Nanobody substitutions against an M48 family metallopeptidase

The target is an M48 family metallopeptidase from Gammaproteobacteria, possibly just one domain of it.

Target sequence: MSDWYKQKAFEVFSKRLDQLLSTAPWIKECPSINLRAMRSRWGSCAVNGKITLNTHLIKAPIACIDYVILHELCHHFEHNHSDKFYRLLNQVSPNWKQVKQYLDKAANLYLMT

Starting nanobody (VHH), numbered sequentially: QVQLVESGGGLVQAGGSLRLSCTASGYTFSPDIMAWYRQAPGKERELVAAIFEGGGTAYADSVKGRFTISRDNTKNTVSLQMDSLKPEDTAVYYCNAKRFDFSRNKEYNFWGQGTQVTVSS

This is the structural model for those sequences.
């Protein structure tokens, strides 16, 4: 049951990633995605470029899924949360502040086990 | 403009069951989150269960395994099946629907008027 649900999340996140790559020209190859149920993060980007997405993110609206994916794709360009990072994030996800605010407010509901 | 109308509350013996229903009315409405909250006299309102647009759910620890939330988008209805009821489940139960409009940066948060559930020992 849990594995089937995770497979659905993987399918959705992979489709969103594929669609969003057209807005991320700094990405040369589609990064691999890993899923984890996490308590405090929506996603992360490893030094090797592998993106981890929280399985609970499937519960959130598509705009939230897109924001988190774009955030991690920006880490392929700039590992730190520098001015460069945020300039890129603003370019590809102009409403990211509103989306982040919503996710922060709703996190206790979405992250519940 | 959106109205949430609860039904199904009442008096039941401990160990019994009730099914609450909440129907949204108004113009077309697709909430991101639908939930049941409850408030006992002298206590703070607390989350009971939530259901998300994608079909995932969340439950308070005190009701896990006893309560089941479900959603019928074709009827704009959320339901709460409450089994193995205990006197401590006695409260007014409120239906809640939340939507965030990202284009307007506006949160919509609608509440029903509540339905009383009383569980006698």
């Amino acid at each position: 049951m849990s594995d089937w649900y995770k497979q659905k999340a993987f399918e959705v996140f992979s489709k969103r990633l594929d669609q969003l790559l057209s807005t991320a020209p700094w990405i040369k190859e589609c990064p691999s995605i890993n899923l984890r149920a996490m308590r405090s993060r929506w996603g992360s980007c490893a030094v090797n470029g592998k993106i981890t997405l929280n399985t609970h993110l499937i519960k959130a609206p598509i705009a939230c899924i897109d924001y988190v994916i774009l955030h991690e794709l920006c880490h392929h360009f700039e590992h730190n949360h520098s001015d460069k990072f945020y300039r890129l994030l603003n370019q590809v996800s102009p409403n990211w502040k509103q989306v982040k605010q919503y996710l922060d407010k709703a996190a206790n509901l979405y992250l519940m086990t | 403009q959106v109205q949430l109308v609860e039904s199904g509350g009442g008096l039941v013996q401990a160990g019994g069951s009730l099914r609450l229903s909440c129907t949204a009315s108004g113009y077309t409405f697709s909430p991101d989150i639908m939930a049941w909250y409850r408030q006992a006299p002298g206590k703070e309102r607390e989350l009971v269960a939530a259901i998300f647009e994608g079909g995932g759910t969340a439950y308070a620890d005190s009701v896990k395994g006893r309560f089941t939330i479900s959603r019928d988008n074709t009827k704009n209805t959320v339901s709460l099946q409450m089994d193995s009821l205990k006197p401590e489940d006695t409260a007014v139960y409120y239906c809640n629907a939340k939507r965030f409009d990202f284009s307007r940066n506006k949160e919509y948060n609608f509440w029903g008027q509540g339905t009383q559930v009383t569980v006698s020992s």

All structures and binding effects here come from computation, with nothing measured.

The first variant puts F29→D, S30→N and P31→L into CDR1 of the starting nanobody, our initial template. None of the old residues touches the target consistently. According to the structural model, the substitutions greatly decrease binding. No reliable complex emerges, and lost contacts cannot explain that. F29 often anchors CDR1 in the nanobody core, so a charge there may disturb the loop. The template stays.

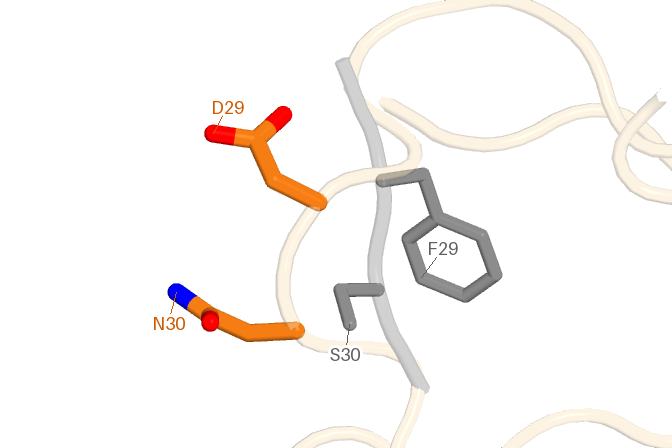
F29→D and S30→N overlaid on the template's pose, with no target residue near enough to draw; close-ups show old side chains in gray, new ones in orange and target residues in blue. In every panel, a dashed line is a polar contact in that particular model; the text counts only contacts that most of the models share.

Next come I33→T in CDR1 and E107→Y in CDR3. The nanobody's I33 rests against target L109 and Y110, and its E107 forms a salt bridge with target K105. All told, this variant is predicted to bind much more weakly and is dropped. The model cannot place it with confidence. It trims a hydrophobic side chain and removes a charge pair at once, so neither change can be blamed alone.

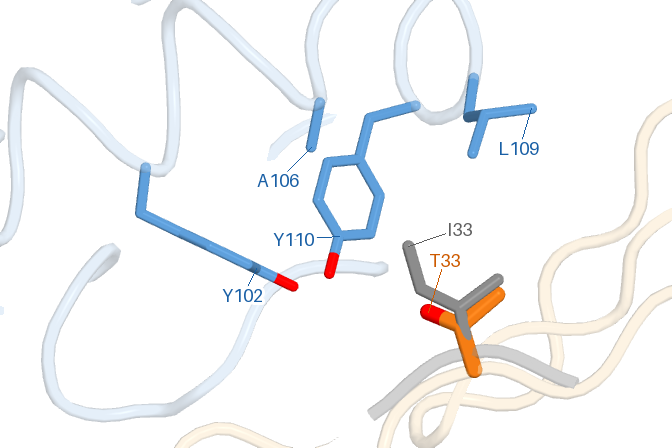
I33→T overlaid on the template's pose, with target Y102, A106, L109 and Y110.

F52→R and F102→R replace two aromatics. F52, in CDR2, lies against target K59, L109 and Y110, while F102, in CDR3, meets target P61, A63, V99 and Y102. Against the template, predicted binding is far weaker, so the pair is discarded. There is no dependable pose. Both sites are largely nonpolar, with no acidic partner among those contacts, which probably makes arginine costly to bury.

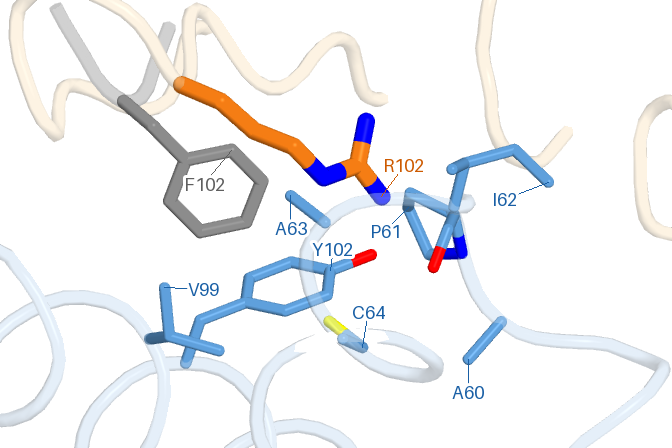
F102→R overlaid on the template's pose, among target P61, A63, V99 and Y102.

F52→L alone puts an aliphatic side chain where the ring meets target K59, L109 and Y110. The model says this sharply decreases binding, and F52 stays. The complex becomes uncertain from this single substitution. Leucine is also hydrophobic, so the site seems to need the reach or flat face of a ring.

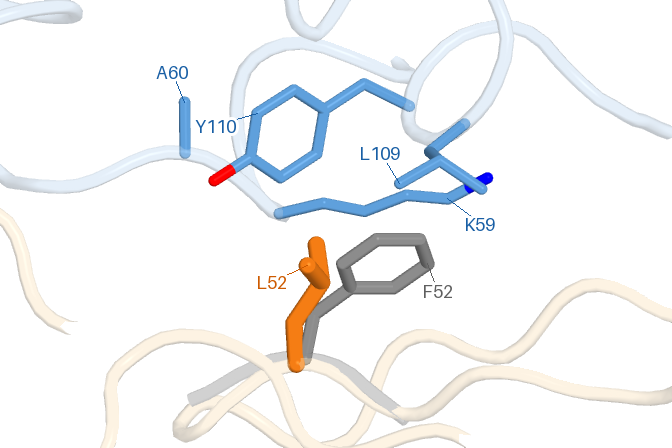
F52→L overlaid on the template's pose, near target K59, A60, L109 and Y110.

E53→G and N105→G remove two side chains. E53, in CDR2, has no consistent partner, and the nanobody's N105, in CDR3, leans on target Q98. Overall, the variant is expected to bind more weakly and is not kept. G53 still makes no regular contact, and G105 only grazes target Q98. The thinner contact could be responsible, as could the flexibility that glycine adds to each loop.

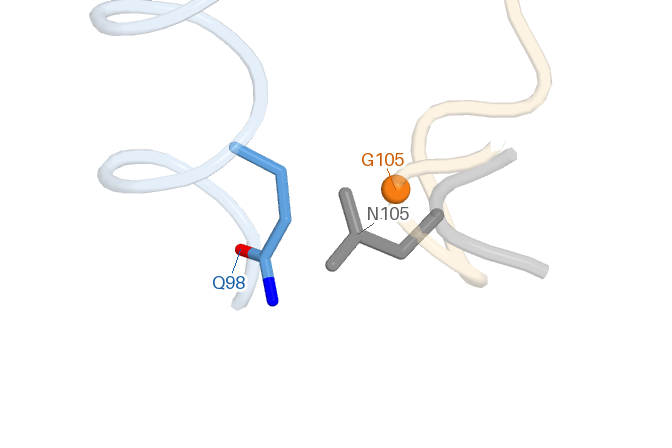
N105→G beside target Q98.

D32→S in CDR1 comes with A58→V in CDR2. D32 sits against target P61, and A58 against target M112. Compared with the template, modelled binding is much weaker, and both are set aside. No convincing pose is found. Serine may be too short to keep the proline contact, or branched valine may crowd the methionine.

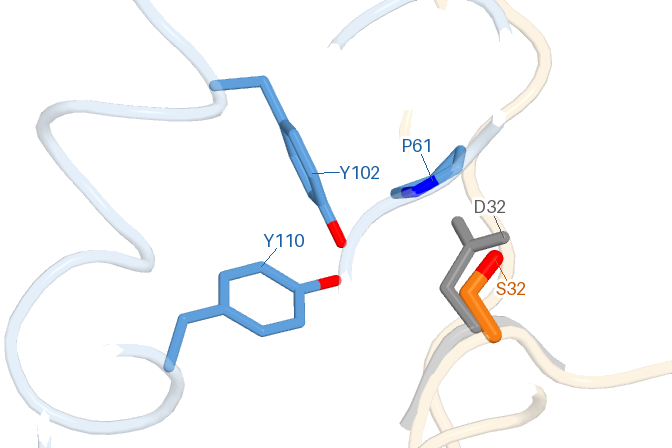
D32→S overlaid on the template's pose, with target P61, Y102 and Y110.

F52→Y adds a hydroxyl to the ring touching target K59, L109 and Y110, and F100→I replaces a CDR3 ring touching target Y102. According to the model, the pair leaves binding about the same, so the template is unchanged. The nanobody does shift. Y52 now meets target K59, A60 and P61, while I100 keeps the contact with target Y102. The nanobody's I33 loses target L109 and Y110, and framework L47 also loses L109. The new contacts apparently just offset the old ones.

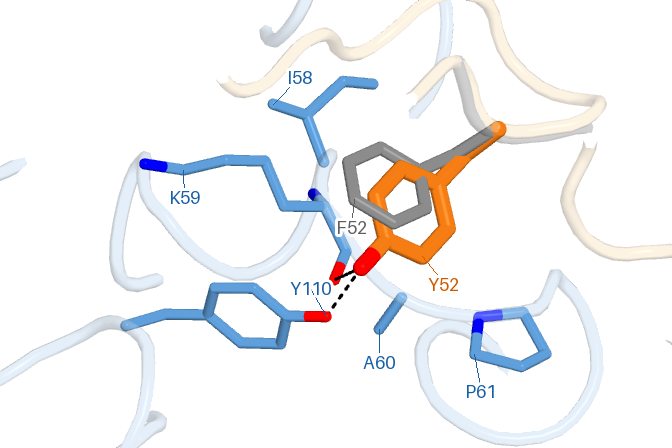
F52→Y with the old binder overlaid on the new pose, near target I58, K59, A60, P61 and Y110.

G54→F adds a large ring at a CDR2 position where glycine only brushes target K59. All told, the variant is predicted to bind more strongly and becomes the template. F54 settles against target V12, I58 and I62, all aliphatic residues in helices. Covering that patch is the likely gain, since glycine has no side chain to offer it. It appears to outweigh some losses: the nanobody's I33 and L47 leave target L109, and its E107 gives up the salt bridge to target K105.

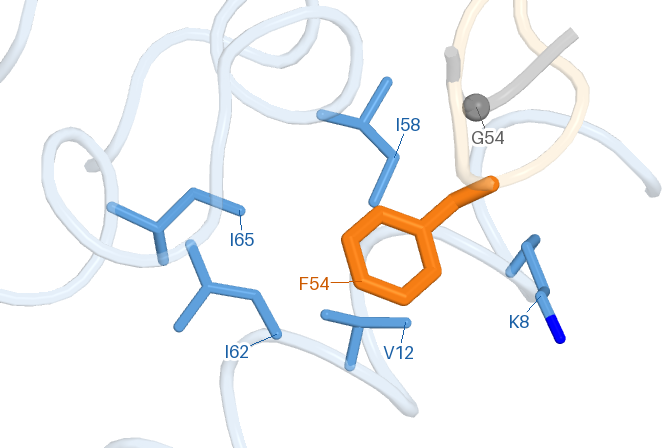
G54→F among target K8, V12, I58, I62 and I65.

E53→R is paired with K98→A at the base of CDR3. E53 now lightly touches target I62, while the nanobody's K98 has no lasting contact. Relative to the template, predicted binding is stronger, and both are carried forward. R53 lies against target I62, presumably using its long aliphatic stem, while A98 stays out of contact. The nanobody's F102 gains target Q98, and its I33 loosens from target Y110. Arginine offers the more visible explanation, but alanine could help through loop shape.

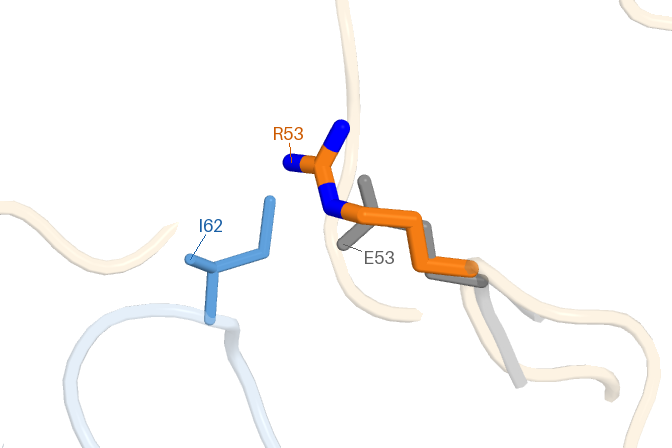
E53→R beside target I62.

F102→D, S103→R and R104→K rewrite the middle of CDR3. F102 contacts target P61, A63, C64, Q98, V99 and Y102, S103 skims target N95, and R104 has no regular partner. In the model, these substitutions greatly decrease binding, so none is kept. The pose is unreliable. The loop loses a broad aromatic contact and gains a bulky charge right beside it, and the effects cannot be separated.

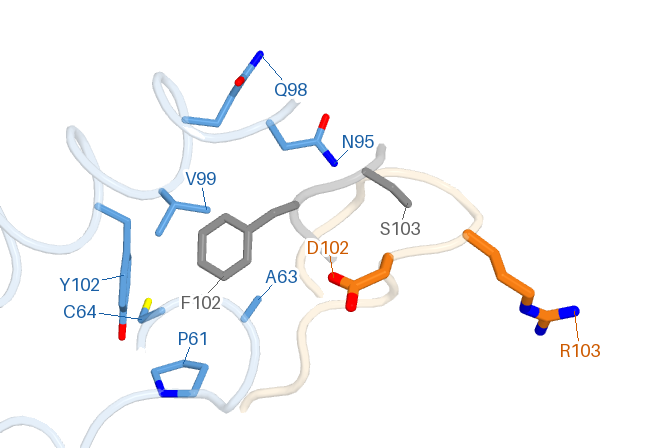
F102→D and S103→R overlaid on the template's pose, near target P61, A63, N95, V99 and Y102.

Now take R53→L, F102→W and S103→P. R53 rests on target I62, F102 spans the patch from target P61 to Y102, and S103 is just within reach of target N95. On balance, the variant is expected to bind more weakly and is rejected. L53 and P103 keep the old partners, and W102 keeps most but loses target P61. The nanobody's N105 trades packing against target Q98 for a hydrogen bond to it. These modest changes identify no clear cause, though the larger ring or rigid proline may fit the loop less well.

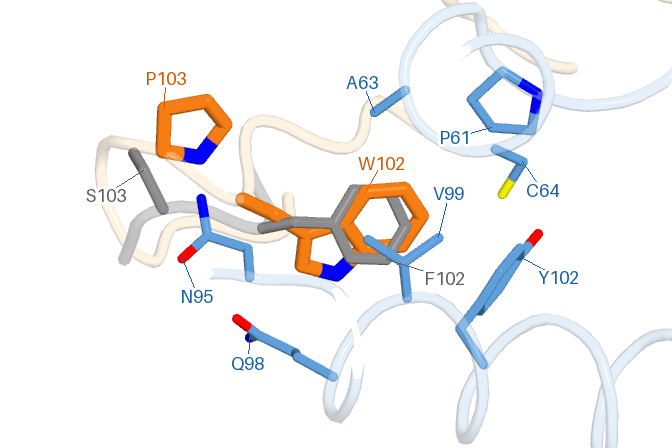
F102→W and S103→P with target P61, A63, C64, N95, Q98, V99 and Y102.

F52→Y returns, this time with R53→G and S103→D. The old residues touch target K59, L109 and Y110 (F52), target I62 (R53) and, faintly, target N95 (S103). Against the template, computed binding is far weaker, and the template stays. The model finds no trustworthy arrangement. Tyrosine was tolerated earlier, but in a shifted pose that may not suit a template containing F54. Stripping the side chain that covers target I62 could also contribute.

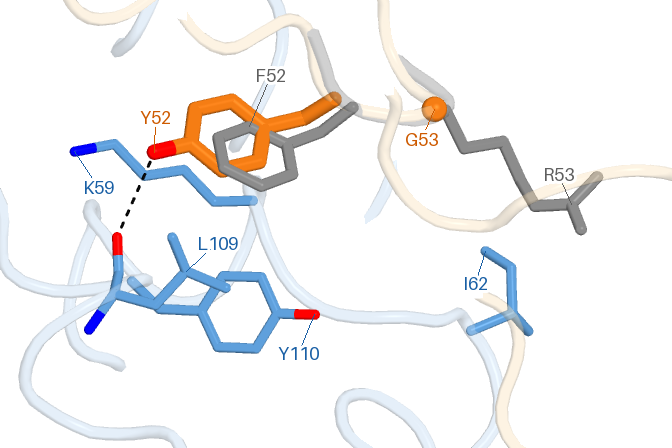
F52→Y and R53→G near target K59, I62, L109 and Y110.

P31→I, I33→T and F102→D alter CDR1 and CDR3 together. P31 has no consistent contact, I33 by now only grazes target Y102, L109 and Y110, and F102 still covers its broad patch. According to the structural model, the trio increases binding, and it becomes the template. I31 stays clear of the target, and T33 brushes target L109 and Y110. D102 touches target A63 and makes a backbone hydrogen bond with target N95. The nanobody's F100 gains target V99, and its E107 gains target Y102, so CDR3 seems to resettle, with neighbors making up for the missing ring.

Both I33→T and F102→D appeared in much weaker predictions earlier. Their effects evidently depend on the surrounding sequence, and no one of these three substitutions can take the credit.

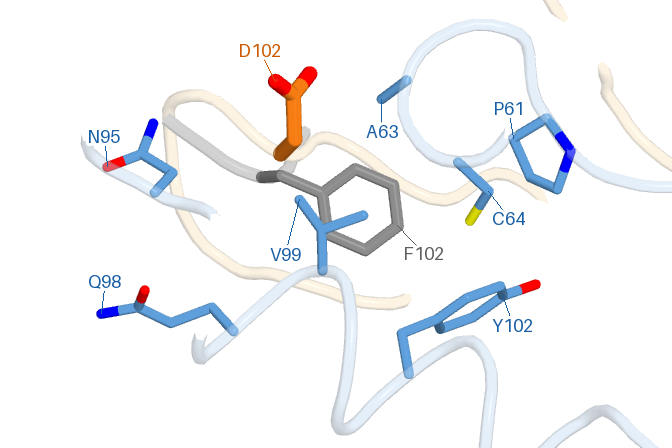
F102→D among target P61, A63, C64, N95, Q98, V99 and Y102.

G55→K and Y59→N both fall in CDR2, where G55 lightly touches target W4 and Y59 lightly touches target M112. All told, the variant is predicted to bind far more weakly and is discarded. The pose moves, leaving K55 without a steady partner and N59 skimming target M112 and T113. The nanobody's T57 loses a backbone hydrogen bond with target Y5, and D102 loses target A63. Glycine may be needed for the CDR2 turn, though losing the tyrosine could matter too.

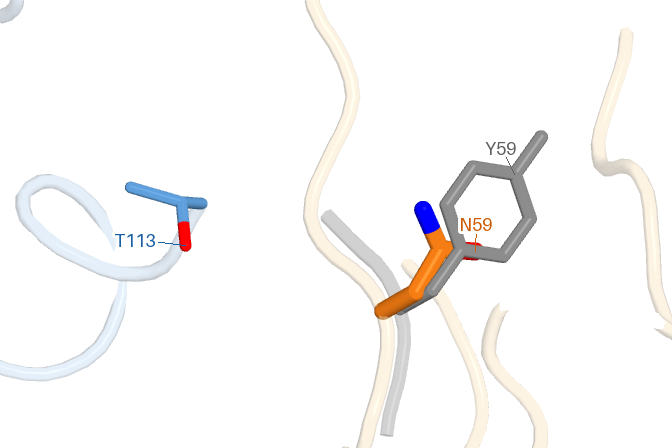
Y59→N beside target T113.

The next variant combines A50→H, R53→I and D102→I. A50, in CDR2, grazes target L109, R53 lies on target I62, and D102 holds target A63 and N95. Versus the template, modelled binding is much weaker, so nothing is retained. H50 presses against target L109, I53 makes only glancing contacts around target I62, and I102 meets target N95 and V99 without the hydrogen bond. The nanobody's L47 and A58 both lose target M112, though A58 picks up T113. Its E107 gains a hydrogen bond to target Y102 but loses the salt bridge to target K105, which had re-formed. The bulkier histidine may lever this side of the interface apart.

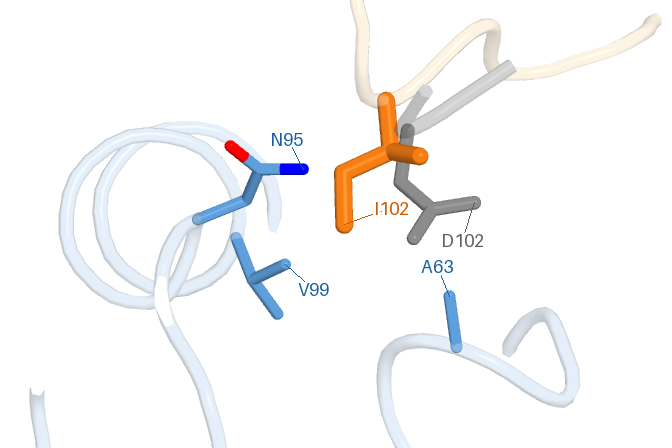
D102→I with target A63, N95 and V99.

F100→N and D102→R replace the ring against target V99 and Y102 and the aspartate at target A63 and N95. The model indicates a large decrease in binding, and the template stands. No credible pose remains. With the ring at 102 already gone, F100 probably supplies much of CDR3's hydrophobic contact, which asparagine would replace poorly. Arginine at 102 has also now appeared in two much weaker predictions.

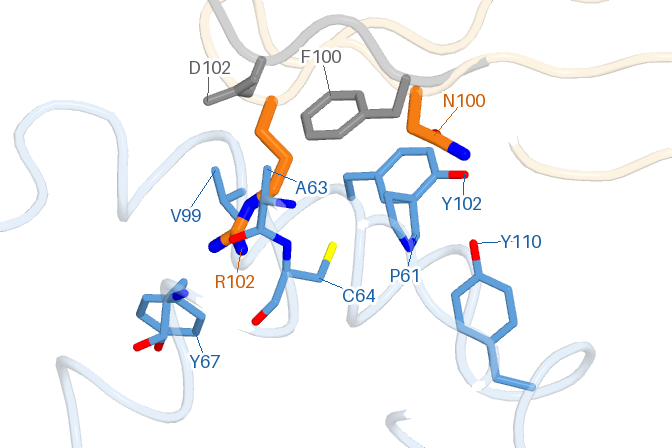
F100→N and D102→R overlaid on the template's pose, near target P61, A63, V99 and Y102.

A50→V and S103→T slightly enlarge two residues that just reach target L109 and N95, respectively. Taken together, they are expected to weaken binding and are left out. Both contacts remain faint, so they do not explain the result. Side chains branched close to the backbone may strain these positions.

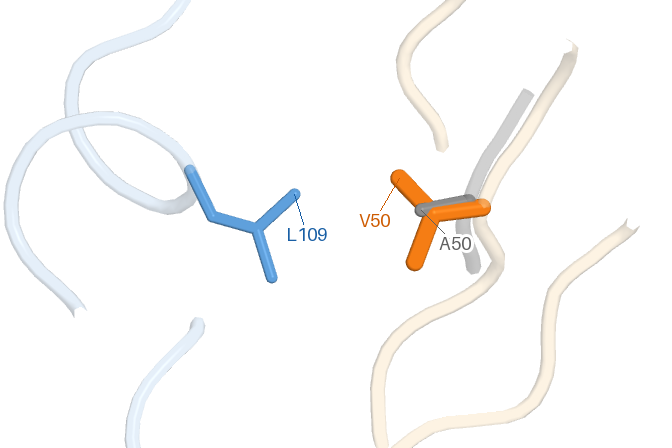
A50→V beside target L109.

A50→L, F54→Y and G56→S all sit in CDR2. A50 brushes target L109, F54 nestles among target K8, V12, I58 and I62, and G56 skims target W4 and Y5. Against the template, predicted binding is far weaker, and all three are dropped. The model cannot settle on a complex. Leucine may crowd its site, tyrosine could push a hydroxyl into a greasy patch, and serine may restrict the turn.

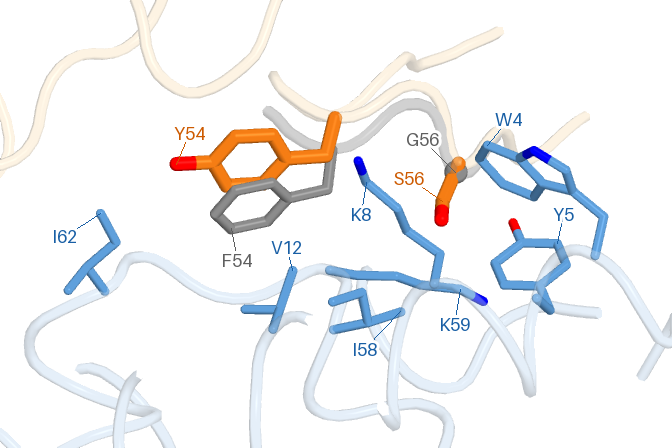
F54→Y and G56→S overlaid on the template's pose, with target W4, Y5, K8, V12, I58, K59 and I62.

The best design overall carries P31→I, I33→T, E53→R, G54→F, K98→A and F102→D. It is predicted to bind far better than the starting nanobody, with a confidently modelled interface.

Final sequence: QVQLVESGGGLVQAGGSLRLSCTASGYTFSIDTMAWYRQAPGKERELVAAIFRFGGTAYADSVKGRFTISRDNTKNTVSLQMDSLKPEDTAVYYCNAARFDDSRNKEYNFWGQGTQVTVSS

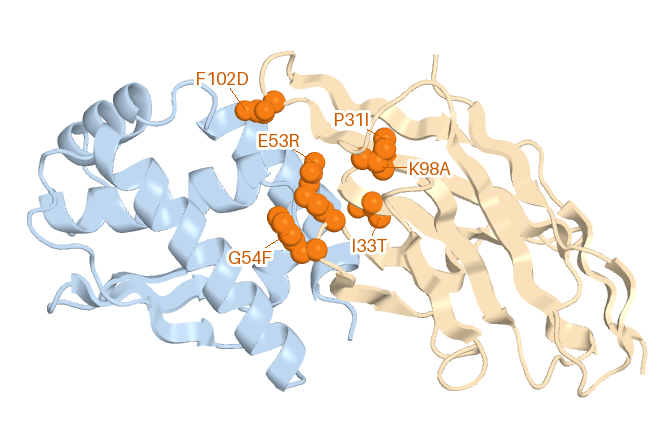
The whole final complex, with the target in pale blue, the binder in pale orange and side chains that differ from the start as orange spheres.

For this target, the predictions favor phenylalanines in CDR2: F52 against target K59, L109 and Y110, and F54 against target K8, V12, I58 and I62. These have the clearest support, since both positions were changed alone. Between them, long-stemmed R53 covers target I62. In CDR3, they favor a hydrophobic residue at 100 against target V99 and Y102. Position 102 can hold phenylalanine or, alongside I31 and T33, an aspartate with a backbone hydrogen bond to target N95.

Around that core, the favored design keeps D32 on target P61, L47 and small A58 on target M112, and T57's backbone hydrogen bond with target Y5. Its N105 rests on target Q98, and its E107 meets target Y102 and K105, although one predicted improvement came without that salt bridge.

The predictions argue most directly against leucine at nanobody position 52. With less certainty, because the substitutions came in groups, they disfavor arginine at 52 or 102, a polar residue at 100, anything larger than alanine at 50, and replacing G55, G56 or S103.